# Side-chain changes in a minibinder against a DUF4440 protein

The target, a DUF4440 domain-containing protein from an unclassified Novosphingobium: MLALSQAVNAAPPPPGRWAADTDPTARRLIEQERRWATDGCTPSTVVRDFIAPDFVGTSPAGGLYGRAALLQRENGKSRARDCKLLAAKVRFYGPDLAVIYGNESAVVAQPDGTETTHILIWTDTVVRRAGKWQVIAVQDMVAPPGWKPADWHVPE

The starting binder, 75 residues long: EPVTFYLRGGGAYVPDVNEDASVDEQIALVEDLIRRLDNGELKNELYILLKREVRAWLVQKLKVLKKKQAEEKAQ

This is the structural model for those sequences.
Amino acid sequence: MLALSQAVNAAPPPPGRWAADTDPTARRLIEQERRWATDGCTPSTVVRDFIAPDFVGTSPAGGLYGRAALLQRENGKSRARDCKLLAAKVRFYGPDLAVIYGNESAVVAQPDGTETTHILIWTDTVVRRAGKWQVIAVQDMVAPPGWKPADWHVPE
Amino acid sequence: EPVTFYLRGGGAYVPDVNEDASVDEQIALVEDLIRRLDNGELKNELYILLKREVRAWLVQKLKVLKKKQAEEKAQ
Repeated sequence: MLALSQAVNAAPPPPGRWAADTDPTARRLIEQERRWATDGCTPSTVVRDFIAPDFVGTSPAGGLYGRAALLQRENGKSRARDCKLLAAKVRFYGPDLAVIYGNESAVVAQPDGTETTHILIWTDTVVRRAGKWQVIAVQDMVAPPGWKPADWHVPE
Repeated sequence: EPVTFYLRGGGAYVPDVNEDASVDEQIALVEDLIRRLDNGELKNELYILLKREVRAWLVQKLKVLKKKQAEEKAQ
């Protein structure tokens, strides 16, 4: 009778830890999130550099999307302005896994030419593979009506 | 009603209707885009992901363009 698999159970992962504001890895990750949040205003290579080839995100429209959707661009006069990363915080789960919580805004024209501010609140899962940090998943959310950055707090 | 696209990276993925084109040409483009979207002929992954939002934007844009067309004909 085979008694059981003797597969070695990995040690429990370390509990999540909020990165200190001065943490150099967290600062680099936040800079990549800032590049992504501003890519519609100031085009960059961030999607190629920071988004994993196997990335899948959940959009606020309720669909799943991949890296290819982020690489495609189809706008004329709809280029956003005033793109900003509003805030971001990094939580590490060991040396190779992080979750980044943040929010971003941009100003976009409506069909009649009036402008509206978009605010997205998001949670990004990032992994380090072969020394490189890349986003493998996001959950994007439309900010509720009346939301302000002050409403967004790191829990104790 | 306001039409909103919610995309990471600044929301820059609104359809291009090229303002250099005449109002009549823009109307034709928008009508063709709506038809192709409804028929499943558009393969752009963003249009597939955001089909409802893209359609609403195109419909509102068409209303704006037809009002402008009527104003130009009245002059």

The site included an acidic cluster of target residues, Glu33, Glu104, Asp124 and Asp140, beside Trp36 and Trp122. The binder's N-terminal loop reached into this cluster, its second helix lay near target Tyr65 and Ala69, and its third helix met the target loop bearing Pro111 and Asp112.

All structures and effects were computed, not measured by experiment. Each mutant was made from, and compared with, the best design up to that point, called the reference.

## 1. F5L+V64N

The F5L+V64N mutant's predicted affinity decreased, and the starting design remained the reference. Binder loop residue Phe5 had grazed target His118, whereas leucine found no steady partner. In the third helix, Asn64 still rested on target Asp112. Either change could have caused the decline.

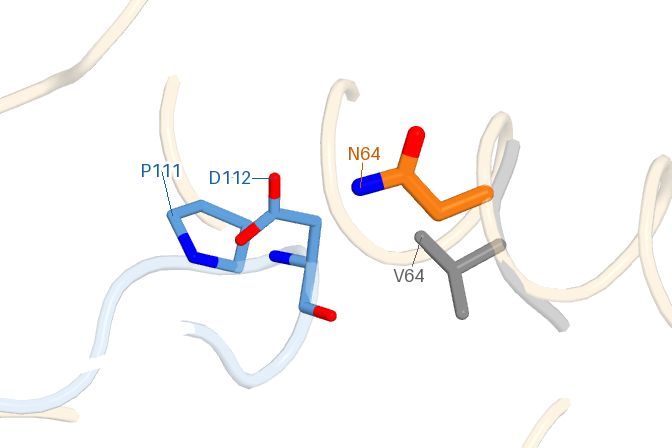
V64N beside target Pro111 and Asp112, with the old side chain gray, the new one orange and target residues blue. These views use one predicted model apiece and draw its polar contacts as dashes; the text follows the consensus of the predictions, so the two can differ.

## 2. P2E

The computed effect of P2E was about neutral for binding, and it was not kept. Binder Pro2 had only brushed target Gln110; glutamate packed against Gln110 and His118 and hydrogen-bonded to the latter. The cost of ordering a more flexible chain end may have offset these gains.

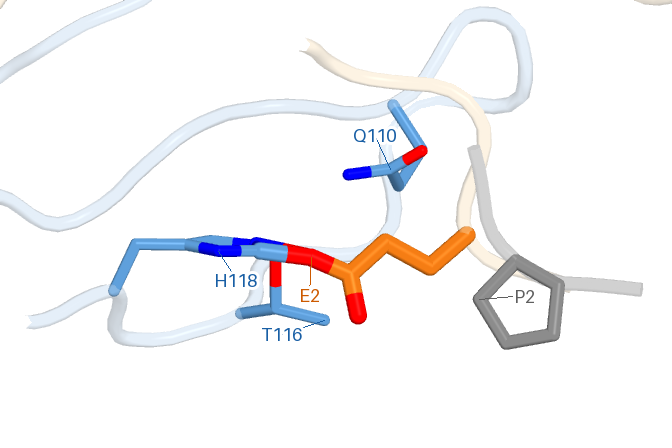
P2E with target Gln110, Thr116 and His118.

## 3. V14I

V14I in the binder loop was expected to leave affinity essentially intact, so the reference stood. Valine had lain at the edge of target Glu74 and Gly76. Isoleucine leaned on target Arg79 and formed a main-chain hydrogen bond with Lys77, without evident benefit.

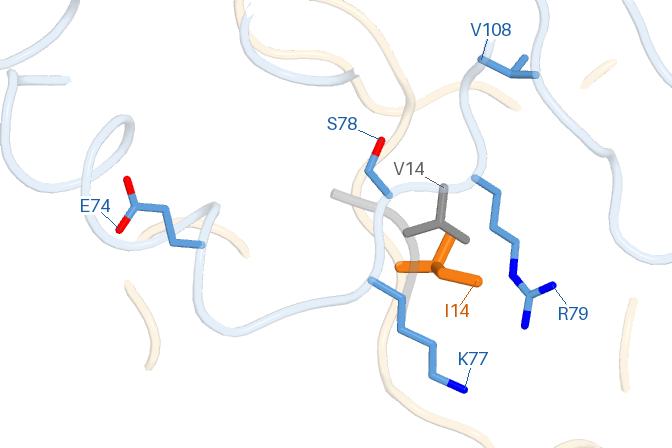
V14I with target Glu74, Lys77, Ser78, Arg79 and Val108.

## 4. G9N+V64A

The G9N+V64A mutant was predicted to perform worse than the reference and was dropped. Binder Asn9 preserved glycine's backbone hydrogen bond to target Gly40 but lost that to Glu104, while binder Ala64 still met target Asp112. A side chain may have strained the loop, although neither change was tested alone.

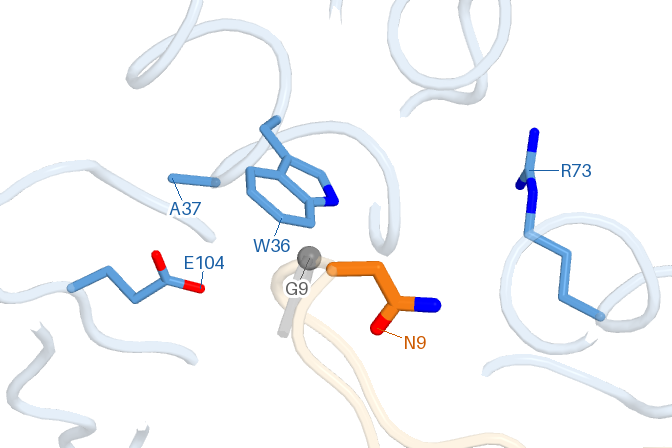
G9N with target Trp36, Ala37, Arg73 and Glu104.

## 5. T4S

The T4S mutant's modelled affinity was roughly maintained, and the reference was unchanged. Binder Thr4 had packed against target His118; serine, lacking the methyl group, merely skimmed target Gln110 and Thr116. That packing apparently contributed little.

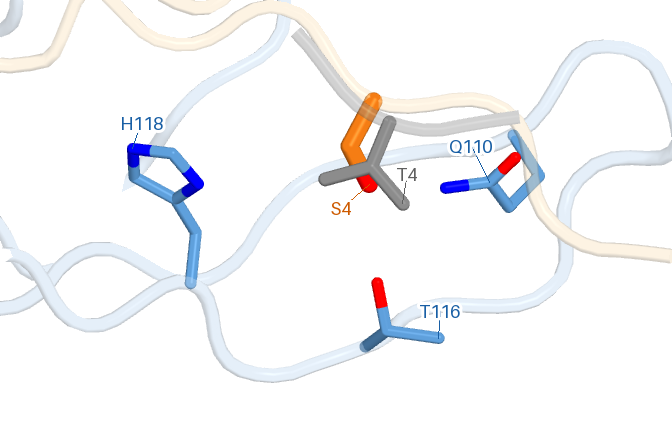
T4S with target Gln110, Thr116 and His118.

## 6. R8Y+E19G

R8Y+E19G was computed to be unfavorable for binding and was discarded. Binder Arg8 had formed salt bridges throughout the acidic cluster and lain against target Trp36 and Trp122, surroundings well suited to a flat, positive guanidinium group. Tyrosine only grazed Trp36. Binder Gly19 lost glutamate's faint contact with target Lys77.

The binder also shifted, and its Val3 and Gly9 lost their backbone hydrogen bonds to the target. Loss of the cation was the likeliest cause, though it was not isolated.

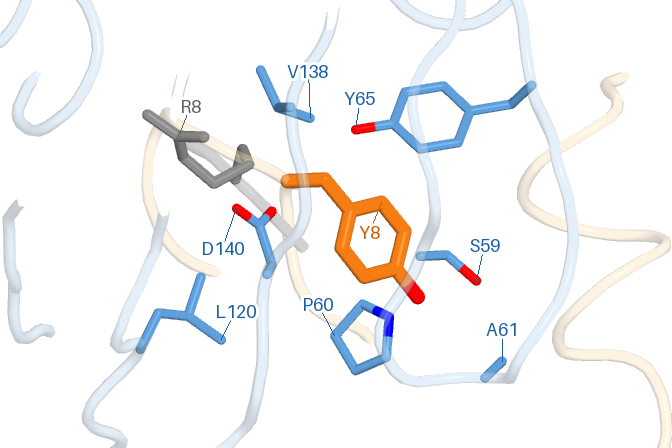
R8Y with target Ser59, Pro60, Tyr65, Leu120 and Asp140.

## 7. V14T

V14T was expected to raise affinity, and this mutant became the reference. In place of valine's marginal contacts, binder Thr14 paired its backbone with target Lys77 and hydrogen-bonded to Arg79. Elsewhere, binder Asn44 gained a hydrogen bond to the backbone of target Gln72, and binder Glu45 settled against target Ala68 and Gln72.

Isoleucine had made the same Lys77 bond to no advantage, so the gain plausibly came from the polar contact with Arg79 or the accompanying adjustments.

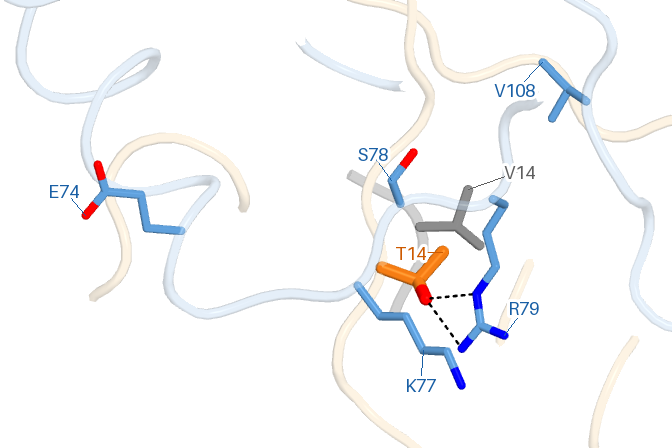
V14T with target Glu74, Lys77, Ser78, Arg79 and Val108.

## 8. L49A

The L49A mutant performed worse than the new reference in the predictions and was set aside. From the second helix, binder Leu49 had spanned target Ser59, Gly63 and Tyr65; alanine reached only Tyr65. Contacts at the binder's N-terminus also disappeared. A new hydrogen bond from binder Glu53 to target Ser59 seemingly could not replace the nonpolar bulk.

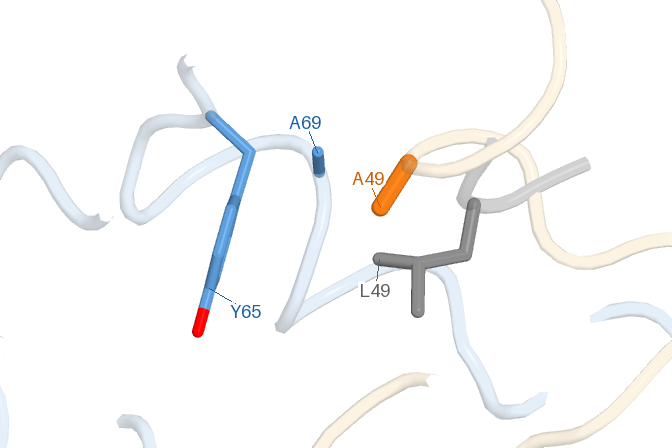
L49A with target Tyr65 and Ala69, the old binder superimposed on the new pose.

## 9. Y6P+L7I

Predicted affinity increased with Y6P+L7I, and both changes joined V14T in the reference. Binder Tyr6 had rested on target His118 and Leu120. Proline instead nestled against target Pro60 and Ala61, its backbone hydrogen-bonded to Ser59. Binder Ile7 retained leucine's contacts with target Tyr65 and Leu70, and binder Arg52 gained a hydrogen bond to the backbone of target Ala61.

Proline and β-branched isoleucine both restrict the main chain and may have preorganized the loop, but their contributions could not be separated.

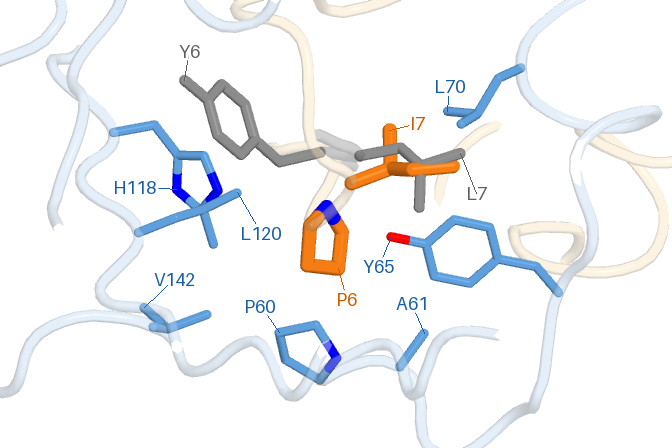
Y6P+L7I with target Pro60, Ala61, Tyr65, Leu70, His118 and Leu120.

## 10. G10L+Y13F

The computed effect of G10L+Y13F was strongly unfavorable, and neither change was kept. The backbone of binder Gly10 had hydrogen-bonded to target Ala37 and Glu104; leucine made no lasting contact. Binder Tyr13 had packed against target Gly40, Arg73 and Ser78, whereas phenylalanine only brushed Lys77. Binder Gly9 also lost its bond to target Gly40. Leucine's bulk may have unseated the loop, though the missing tyrosine hydroxyl could also have mattered.

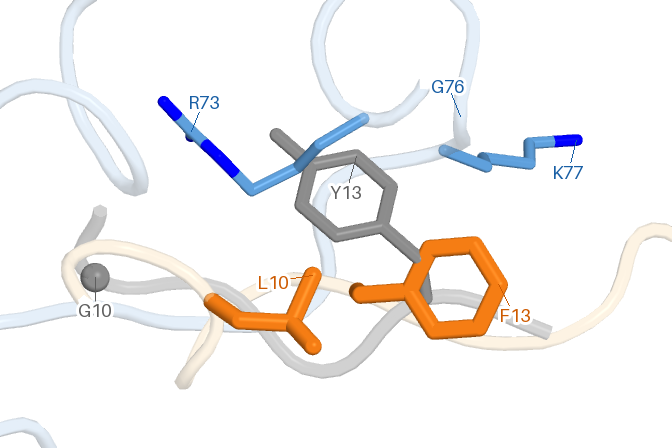
G10L+Y13F with target Arg73, Gly76 and Lys77, the old binder superimposed on the new pose.

## 11. L46D

L46D in the binder's second helix was expected to lower affinity and was not adopted. Leucine had covered target Ala69 and Arg73; aspartate retained only Arg73, without forming a salt bridge. Binder Gly10 lost its backbone bonds to the target as well. Nonpolar packing seemed more useful here than a negative charge, even beside an arginine.

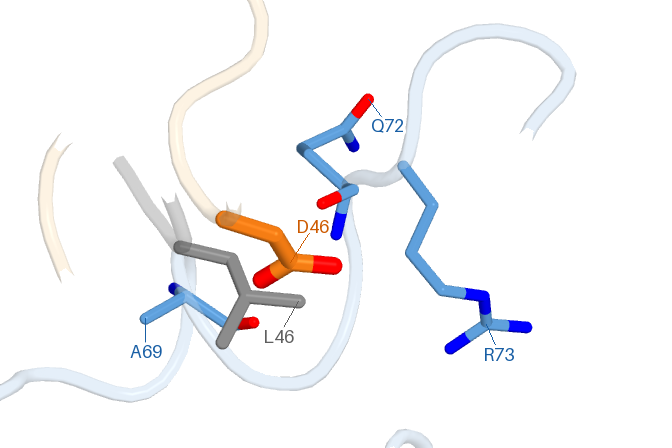
L46D with target Ala69, Gln72 and Arg73.

## 12. I7V+V64F

The I7V+V64F mutant was predicted to perform far worse than the reference, which stood. Binder Val7 no longer reached target Tyr65 and Leu70, and neighboring binder Pro6 lost its bond to target Ser59. Binder Phe64 kept valine's contact with target Asp112 but not with Pro111. Too little bulk at position 7, too much at 64, or both could have been responsible.

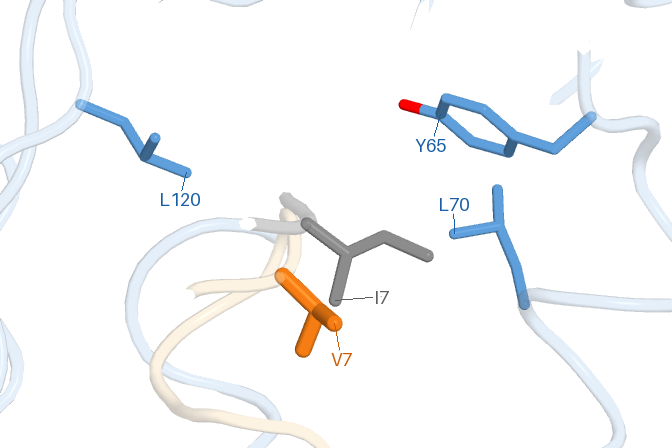
I7V with target Tyr65, Leu70 and Leu120.

## 13. V3I+N44P

The V3I+N44P mutant's modelled affinity decreased sharply, and it was dropped. Binder Ile3 preserved the backbone bond to target Gln110 and added packing against Pro111. In the loop before the second helix, binder Pro44 lost asparagine's hydrogen bond to target Gln72. Proline, which cannot donate such a bond, was the more likely culprit, but it was not tested alone.

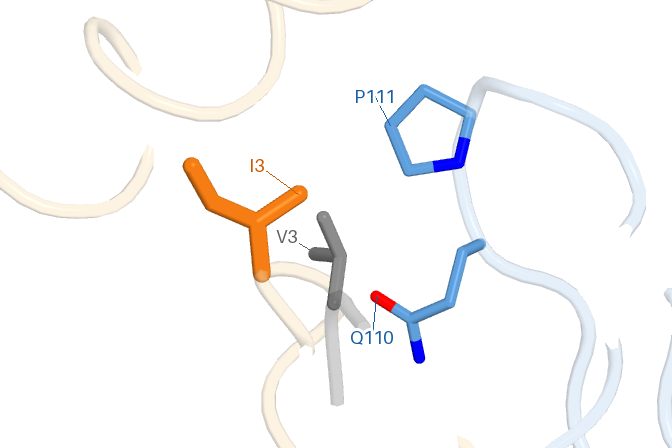
V3I with target Gln110 and Pro111.

## 14. E45M

E45M was computed to be highly unfavorable for binding and was rejected. In the second helix, binder Met45 retained glutamate's contacts with target Ala69 and Gln72 but left Ala68. Hydrogen bonds from binder Gly10 to target Glu104 and from binder Arg52 to target Ala61 vanished, while other contacts appeared. Glutamate had made no salt bridge with the target, and the local contacts did not explain so large a decline.

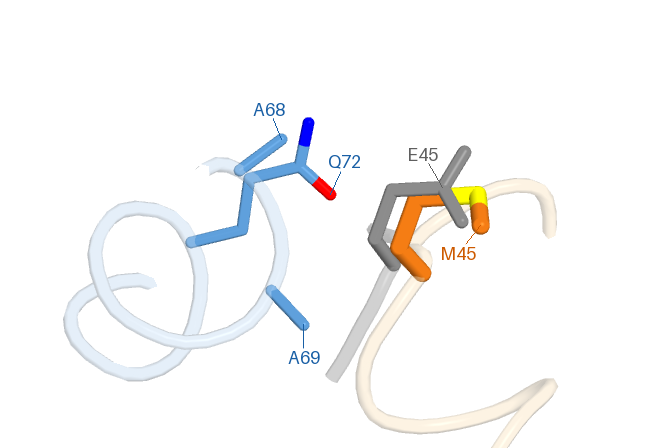
E45M with target Ala68, Ala69 and Gln72.

## 15. E45Q+Q60L

E45Q+Q60L was expected to lower affinity, leaving the reference in place. Binder Gln45 kept the backbone bond to target Gln72 but no longer packed against that residue or Ala68. Binder Leu60 touched target Pro111 as glutamine had. Both replacements of binder Glu45 thus removed its charge and its contact with target Ala68, suggesting that one or both mattered, although Q60L may have contributed here.

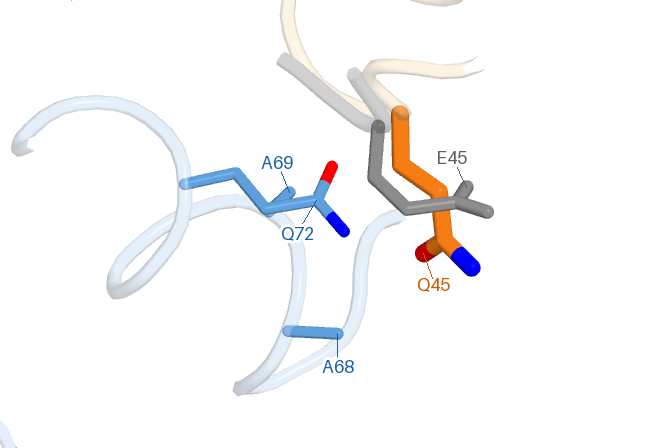
E45Q with target Ala68, Ala69 and Gln72.

## 16. N44Y

The N44Y mutant was predicted to perform far worse than the reference and was discarded. Tyrosine lost asparagine's bond to the backbone of target Gln72 and found no stable replacement. The binder's N-terminal contacts also rearranged, with Pro6 losing its bond to target Ser59. Consistent with the proline mutant, this suggested that binder Asn44 helped hold the wider interface in register.

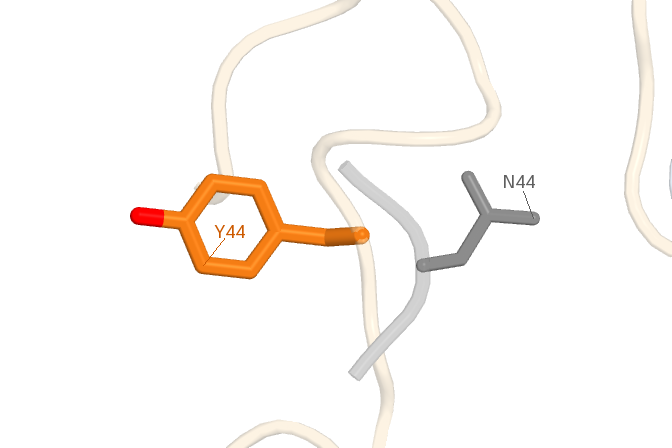
N44Y with the old binder superimposed on the new pose and no target residue near enough to draw.

## What the target wants from a binder

The best design carried Y6P+L7I+V14T and was predicted to bind far better than the start, with a confidently modelled interface.

Its sequence: EPVTFPIRGGGAYTPDVNEDASVDEQIALVEDLIRRLDNGELKNELYILLKREVRAWLVQKLKVLKKKQAEEKAQ

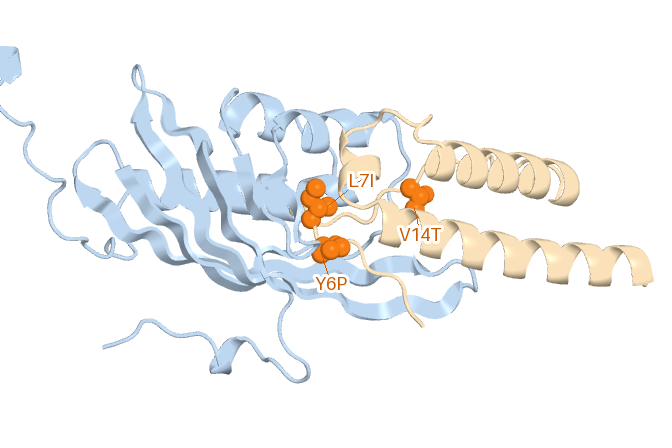
The final complex, with the target pale blue, the binder pale orange and the side chains changed by Y6P+L7I+V14T as orange spheres.

The predictions favored a binder loop that placed Arg8 in the target's acidic, tryptophan-lined cluster, followed by Gly9 and Gly10 for close backbone hydrogen bonding and Tyr13 for packing. They preferred binder Pro6 and Ile7 as a pair, and small, polar Thr14 beside target Arg79. In and just before the binder's second helix, they favored hydrogen-bonding Asn44, acidic Glu45, and nonpolar Leu46 and Leu49. The third helix covered target Pro111, but its preferences were never isolated.

Binder positions 2 and 4 tolerated the changes tried. The predictions disfavored tyrosine at 44, methionine at 45, aspartate at 46 and alanine at 49. On the weaker evidence of paired changes, they also argued against removing the cation at 8, adding side chains at 9 or 10, shortening residue 7, or placing proline at 44.